The target is a type II toxin-antitoxin system toxin of the PemK/MazF family, from Bacteria.

Target sequence: MPSATFEPGTLVVVPFPFTDSATTKRRPAVVLSSAAFNSTNGHVILAMITTAKHSSWTGDMPIRDWKKCGLPQPCIVRPKVFTLDLRFVERALGKLTPRDAIAFRSVINDTVMNHWSGN

Starting binder, the first parent sequence: DKKEFLIELAKNLLKHTFKTLGELAEVLLKKAKSKKQREYFIKFISKQMKATWEDVQALLKEAEQ

Computed backbone of the complex, before any changes:
Amino acid sequence: MPSATFEPGTLVVVPFPFTDSATTKRRPAVVLSSAAFNSTNGHVILAMITTAKHSSWTGDMPIRDWKKCGLPQPCIVRPKVFTLDLRFVERALGKLTPRDAIAFRSVINDTVMNHWSGN
Amino acid sequence: DKKEFLIELAKNLLKHTFKTLGELAEVLLKKAKSKKQREYFIKFISKQMKATWEDVQALLKEAEQ
């Protein structure tokens, strides 16, 4: 079985849809939940990633280091939170850099991170 | 089967995403320190739920094809 654990800030490929594109395609997302939460529950809590061209939500955050985290073009992290069964997660792409992870946390407060860390 | 996959994904969103959004809402509203901040969190959560519902509708519509 593949490893069922992902760390927060890991970028993964998941099946769509997200509302800004009416297609059922594979899309990047960033893991918000702790590895312990993911393995214990069999689910992963994610935030949506989309291209900078499709940025339309208040709080969309540009990924400054998109190349370093395995994205092929400029993208944003959208503050749209969703939860998927780990079986829907296809593969890892990379990780947000520390500065991009810090910037995004100001949108998704410490409550989300505490919830997923099991504190 | 594509149809079965889309329905399973929609069920996942209905069952699990709304649950975690509700839990997030509870925590954010407990942390709100002002009326303005509370209104901001309500708007944020409402937008999340609307977006999730739209995803479910899109999945089910595509599954009908």
């Amino acid at each position: 079985m593949p490893s069922a654990t992902f760390e927060p800030g890991t970028l993964v490929v998941v099946p769509f849809p997200f509302t800004d594109s009416a297609t059922t395609k594979r899309r990047p997302a960033v893991v918000l939940s702790s590895a312990a939460f993911n393995s214990t529950n069999g689910h992963v809590i994610l935030a949506m990633i989309t291209t900078a061209k499709h940025s339309s939500w208040t709080g969309d955050m540009p990924i400054r280091d998109w190349k370093k985290c395995g994205l092929p073009q400029p993208c944003i992290v959208r503050p749209k939170v969703f939860t998927l069964d780990l079986r829907f997660v296809e593969r890892a792409l990379g990780k947000l850099t520390p500065r991009d992870a810090i910037a995004f946390r100001s949108v998704i407060n410490d409550t989300v991170m505490n919830h997923w860390s099991g504190n | 089967d594509k149809k079965e996959f889309l329905i399973e994904l929609a069920k996942n969103l209905l069952k699990h995403t709304f649950k975690t959004l509700g839990e997030l809402a509870e925590v954010l509203l407990k942390k709100a320190k002002s009326k303005k901040q509370r209104e901001y969190f309500i708007k944020f959560i409402s937008k999340q739920m609307k977006a999730t519902w739209e995803d479910v509708q899109a999945l089910l519509k595509e599954a009908e094809q």

Every structure and every outcome described here is a prediction model's view of the interface, not a laboratory measurement.

The first variant carried the mutation Ala51 to Val, and it was expected to be a much weaker binder. Ala51 sits on the binder's second helix, where it lay against the target's Trp57 and Lys80. With Val51 the model could not place the binder with confidence. Valine is bulkier than alanine, so there was probably little spare room at this spot. The parent sequence stayed as it was.

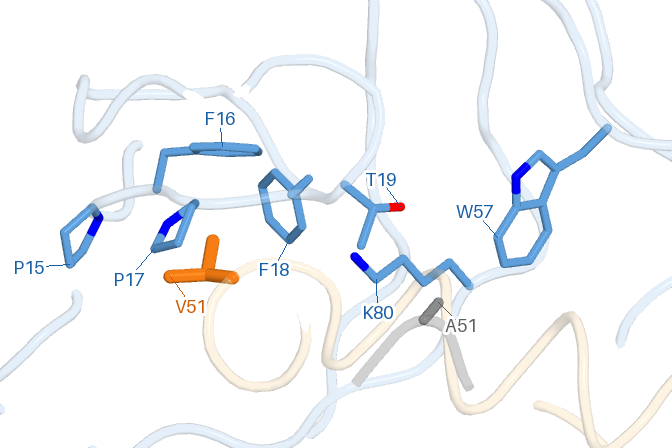
Close-up of Ala51 to Val near the target's Trp57 and Lys80, with the old side chain in gray, the new one in orange and the target's residues in blue. Dashes in these pictures mark polar contacts in a single prediction; the text goes by what most predictions agree on, which may be fewer bonds.

Next came Lys31 to Tyr, on the binder's first helix. This variant was computed to be unfavorable, and the parent sequence was kept. Lys31 had no lasting contact with the target, and the model gave no trustworthy placement for Tyr31. The contacts therefore do not explain the loss.

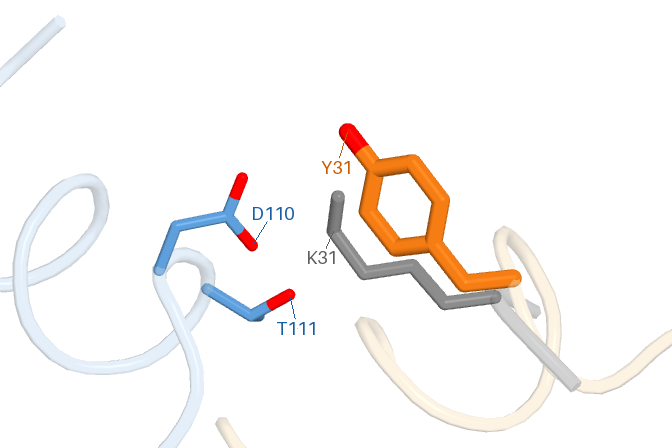
Close-up of Lys31 to Tyr, with the target's Asp110 and Thr111.

Two mutations were then made together on the second helix: Leu59 to Arg and Glu62 to Tyr. The pair was expected to be a weaker binder, so neither was carried forward. In the parent sequence, Leu59 rested on the target's Pro17 and Glu62 hydrogen-bonded to Thr24. Neither replacement was placed reliably. Swapping an oily side chain for a charged one beside a proline may have hurt, but the two effects cannot be separated.

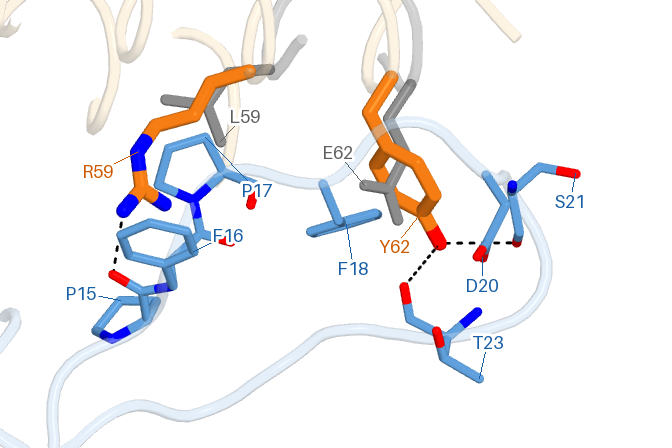
Close-up of Leu59 to Arg and Glu62 to Tyr, with the target's Pro17 and Thr23 among the residues drawn.

The mutation Leu28 to Lys, on the first helix, was computed to be favorable, and it became part of the parent sequence. Leu28 had made no steady contact with the target; Lys28 came only lightly near Asn109 and Val112. Elsewhere, the binder's Thr20 lost its contact with Thr83. So few contacts explain little of the gain, though lysine is generally more at ease than leucine where a side chain meets water.

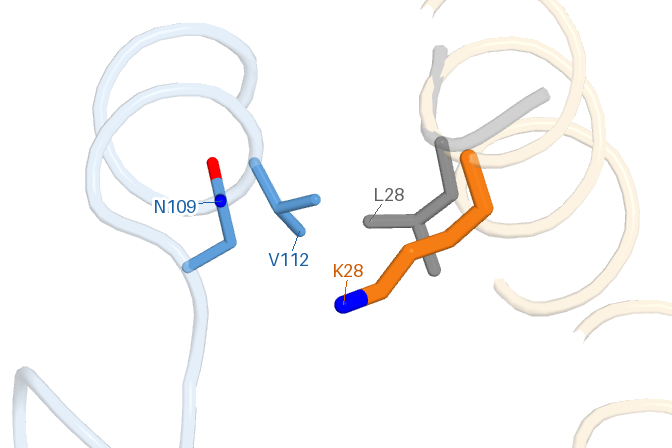
Close-up of Leu28 to Lys, with the target's Asn109 and Val112.

Asp55 to Pro, on the second helix, gave a variant expected to be a far weaker binder, and it was dropped. Asp55 had touched the target's Phe16 and Pro17 and formed a salt bridge with Lys80. Pro55 instead lay against Arg26 and Glu90, in a different pose. Proline cannot carry the negative charge that paired with Lys80, which probably contributed to the loss.

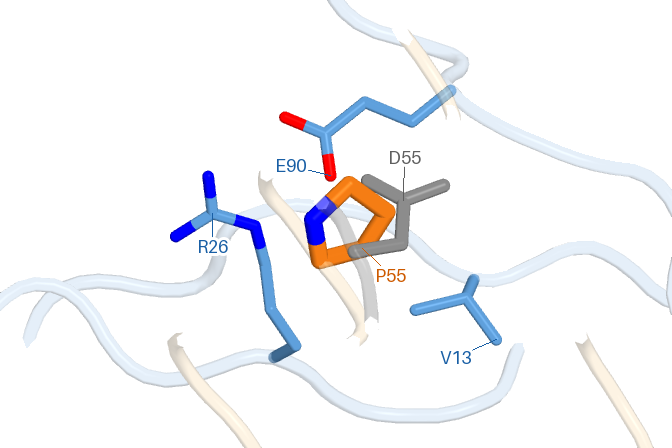
Close-up of Asp55 to Pro, with the target's Val13, Arg26 and Glu90.

With Glu8 to Leu, on the first helix, the variant was computed to be neither favorable nor unfavorable, and the parent sequence was unchanged. Glu8 had formed a salt bridge with the target's Arg87, whereas Leu8 rested on Phe88. One plausible reading is an even trade, a charge pair given up for a greasy contact.

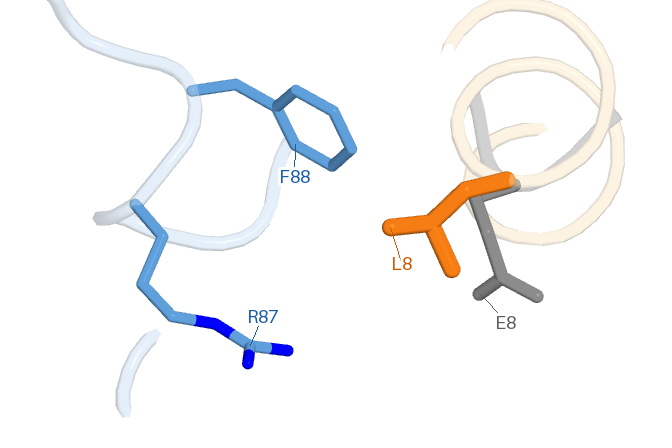
Close-up of Glu8 to Leu, with the target's Arg87 and Phe88.

Phe5 to Tyr, near the start of the first helix, was expected to make a stronger binder, and the mutation was kept. Phe5 had lain against the target's Pro15 and Phe88; Tyr5 held on to Phe88. The binder's Leu13 also gained contacts with Phe82 and Leu84. Tyrosine keeps the aromatic ring while adding a polar hydroxyl, which may suit a site that is not wholly greasy.

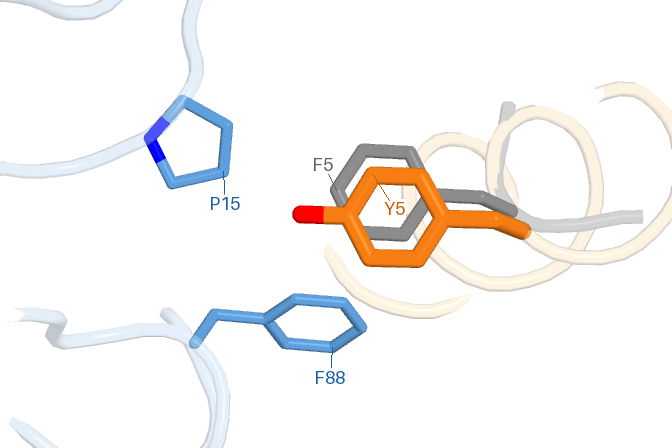
Close-up of Phe5 to Tyr, with the target's Pro15 and Phe88.

The following variant combined Asn12 to Ser on the first helix with Ala51 to Ser on the second. Together they were computed to be favorable, and both entered the parent sequence. Asn12 had hydrogen-bonded to Asp85, both to its backbone and to its side chain, and had touched Asp85 and Phe88. Ser12 kept the bond to the backbone and the contact with Phe88. Ser51 stayed against Trp57 and gained a hydrogen bond to Lys80. Serine is small and polar, which may explain why position 51 accepted it when valine had failed, but the credit cannot be divided between the two mutations. Contacts also appeared from Leu6 to Thr24, Ala58 to Thr19 and Lys61 to Ala22.

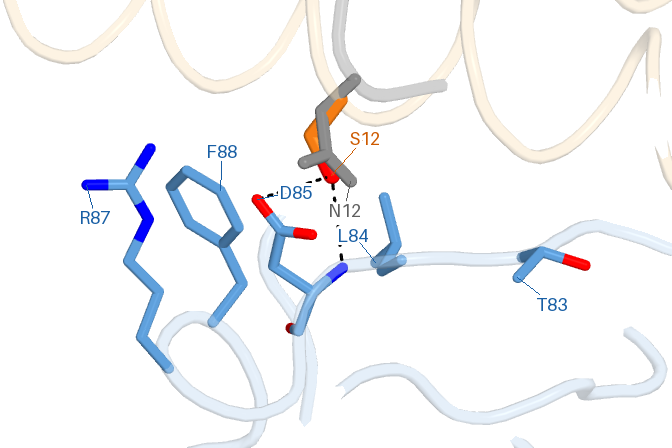
Close-up of Asn12 to Ser, with the target's Asp85 and Phe88 among the residues drawn.

Leu24 to Ile, on the first helix, was paired with Phe44 to Leu, on the second. The variant was expected to be a far weaker binder and was not carried forward. Leu24 had rested on the target's Trp116; Ile24 met Val112 instead. Phe44 had only grazed Pro79 and Thr111, and Leu44 had no steady contact. The pose shifted, and the binder's Leu6 and Thr20 lost their contacts with Thr24 and Trp116. Losing the large aromatic surface of Trp116 may have mattered, though the mutations were not tested apart here.

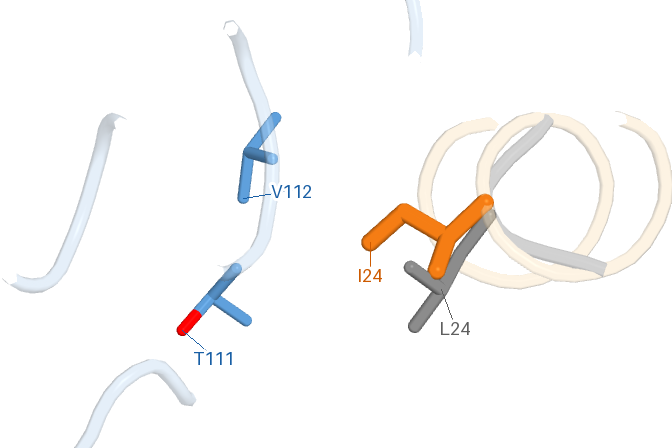
Close-up of Leu24 to Ile, with the target's Thr111 and Val112.

The next pair was Thr20 to Asp, on the first helix, and Asp55 to Ile, on the second. It was computed to be highly unfavorable, leaving the parent sequence in place. Thr20 had lain against Ile45 and Trp116 and hydrogen-bonded to Thr83, while Asp55 held its salt bridge with Lys80. Neither new side chain was placed with confidence. Isoleucine, like proline before it, has no charge to offer Lys80, but Asp20 may share the blame.

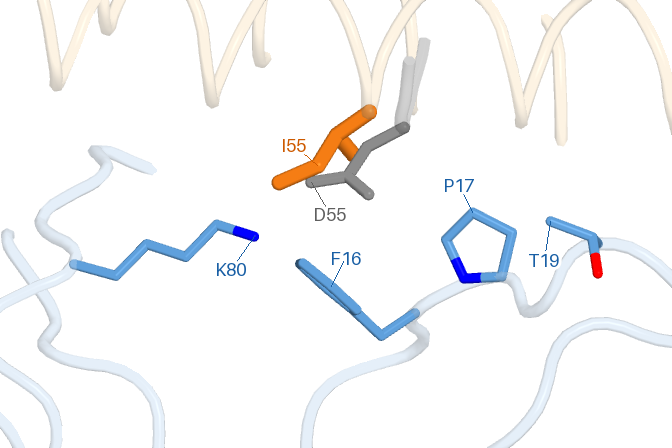
Close-up of Asp55 to Ile, with the target's Phe16, Pro17, Thr19 and Lys80.

Leu13 to Ile, on the first helix, was expected to give a weaker binder, and it was set aside. Leu13 had nestled against the target's Phe16, Phe82 and Leu84, and Ile13 kept only Leu84. The two side chains are equally oily and equal in size, so the difference probably lies in their shape. Leu6 also lost Thr24, and Glu23 lost its hydrogen bond to Trp116.

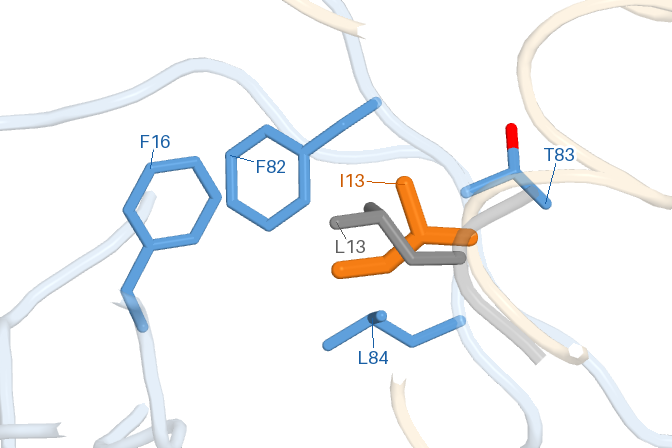
Close-up of Leu13 to Ile, with the target's Phe16, Phe82, Thr83 and Leu84.

Glu23 to Pro on the first helix came together with Lys47 to Phe on the second. This variant was computed to be highly unfavorable, and neither mutation was kept. Pro23 lost the hydrogen bond that Glu23 had made to Trp116, while Phe47 still lay against Trp57, as Lys47 had. Leu6, Thr20 and Ser51 each lost a contact as well. Proline tends to disturb a helix, a likely but unproven part of the damage.

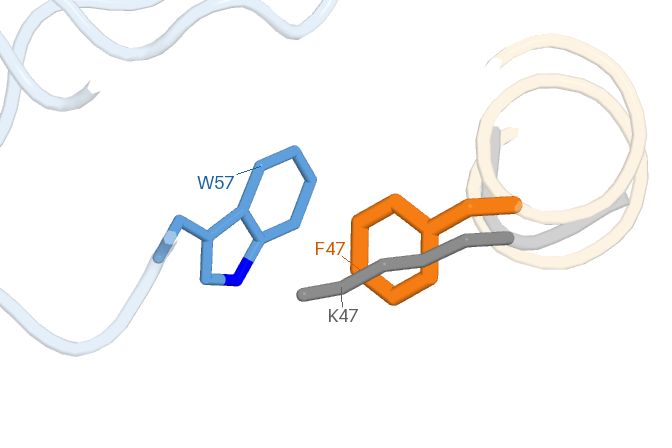
Close-up of Lys47 to Phe, with the target's Trp57.

Leu13 to Asn was then joined by Gln48 to Glu on the second helix. The variant was expected to be a far weaker binder, so the parent sequence stood. Leu13 had its greasy contacts with Phe16, Phe82 and Leu84, and Gln48 hydrogen-bonded to the backbone of Pro79 and Val81. The model placed neither replacement reliably. A polar asparagine probably fits poorly among such oily neighbors, though the share due to Glu48 is unknown.

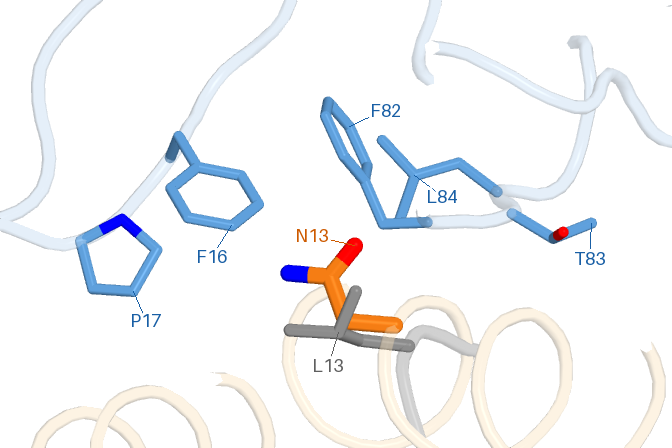
Close-up of Leu13 to Asn, with the target's Phe16, Phe82 and Leu84 among the residues drawn.

Phe44 to Glu, on the second helix, was computed to leave binding essentially unchanged, and it was not adopted. Phe44 had only brushed Pro79 and Thr111, and Glu44 made no steady contact. With so little to lose, a neutral result is unsurprising.

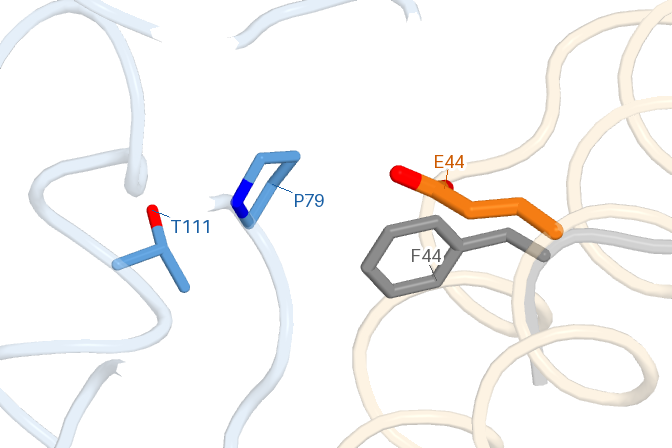
Close-up of Phe44 to Glu, with the target's Pro79 and Thr111.

Lys31 to Arg and Ala58 to Ser were made together, and the variant was expected to bind about as well as the parent sequence, which was retained. Arg31, like Lys31, had no steady contact, and Ser58 stayed against Thr19 as Ala58 had. Both changes are modest: one keeps the positive charge, the other keeps the side chain small. Leu6 did lose its contact with Thr24.

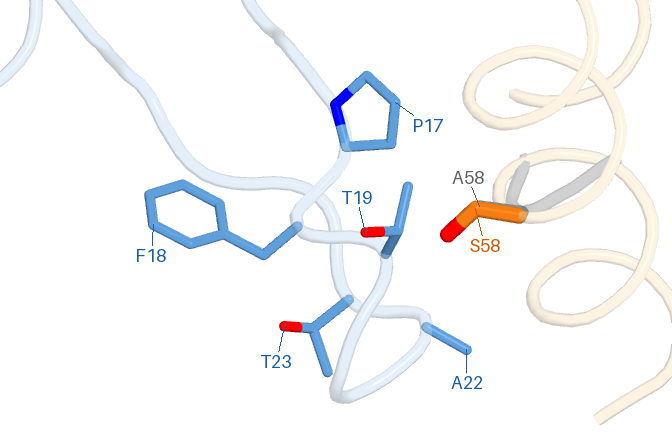
Close-up of Ala58 to Ser, with the target's Thr19 and Ala22 among the residues drawn.

Lys61 to Gln, on the second helix, was likewise computed to be neither better nor worse, and the parent sequence did not change. Lys61 had rested on Ala22, and Gln61 touched it more lightly. Glu23 also lost its hydrogen bond to Trp116. Ala22 offers no charge for lysine to pair with, which may be why losing the charge cost little.

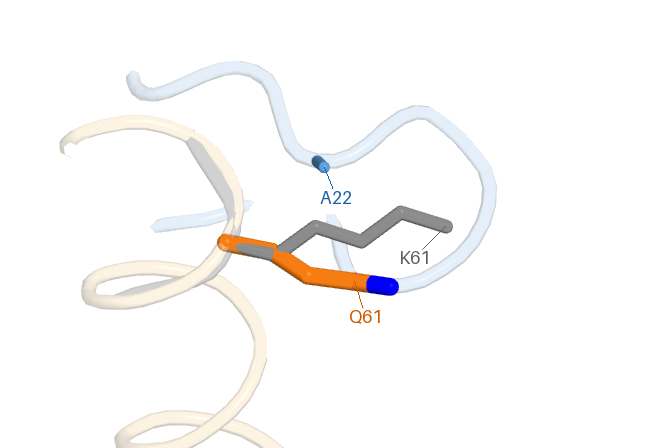
Close-up of Lys61 to Gln, with the target's Ala22.

The best design overall was therefore the parent sequence carrying Leu28 to Lys, Phe5 to Tyr, Asn12 to Ser and Ala51 to Ser. It was expected to be a much stronger binder than the starting design.

Final binder sequence: DKKEYLIELAKSLLKHTFKTLGELAEVKLKKAKSKKQREYFIKFISKQMKSTWEDVQALLKEAEQ

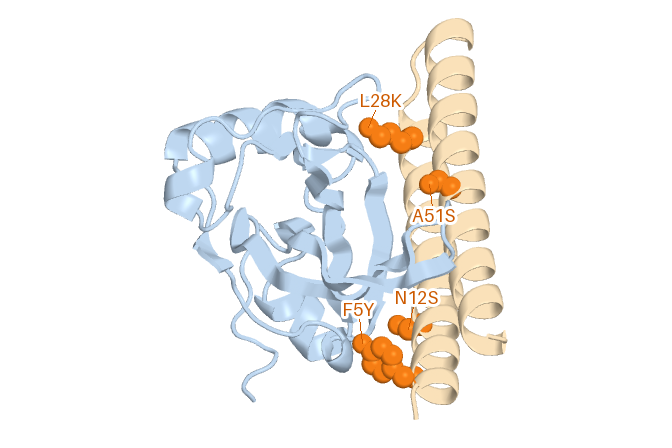
The whole final complex, with the target in pale blue, the binder in pale orange and the side chains that differ from the start as orange spheres.

Taken together, the predictions favor a binder whose two helices do different jobs. The first helix supplies most of the greasy contact. Tyr5 and Leu9 meet the target's Pro15 and Phe88, and an aromatic ring with a hydroxyl was favored at position 5. Leu13 reaches Phe16, Phe82 and Leu84. Leucine looks best there, since isoleucine was unfavorable alone and asparagine failed alongside another mutation. Further along, Thr20 and Leu24 lie against Trp116, where the changes tried did badly, though always in pairs.

The second helix depends more on polar and charged partners. Position 55 wants an aspartate facing Lys80: proline failed there alone, and isoleucine failed in a pair. Position 51 wants a small side chain beside Trp57 and Lys80. Valine was strongly unfavorable, while serine arrived in a favorable pair. Gln48, which bonds to the backbone of Pro79 and Val81, and Leu59 and Glu62, which meet Pro17 and Thr24, are probably worth keeping, but they were changed only in company.

Other positions seem forgiving. Position 8 accepted either a charge or an oily side chain, position 44 accepted glutamate, and position 61 accepted glutamine. Position 28 favored lysine over leucine, despite scant contact. Position 31 tolerated arginine in a pair but not tyrosine, for reasons the contacts do not reveal. The predictions therefore advise against adding bulk at 51, removing the charge at 55 or reshaping the leucine at 13, and they urge caution with proline inside either helix.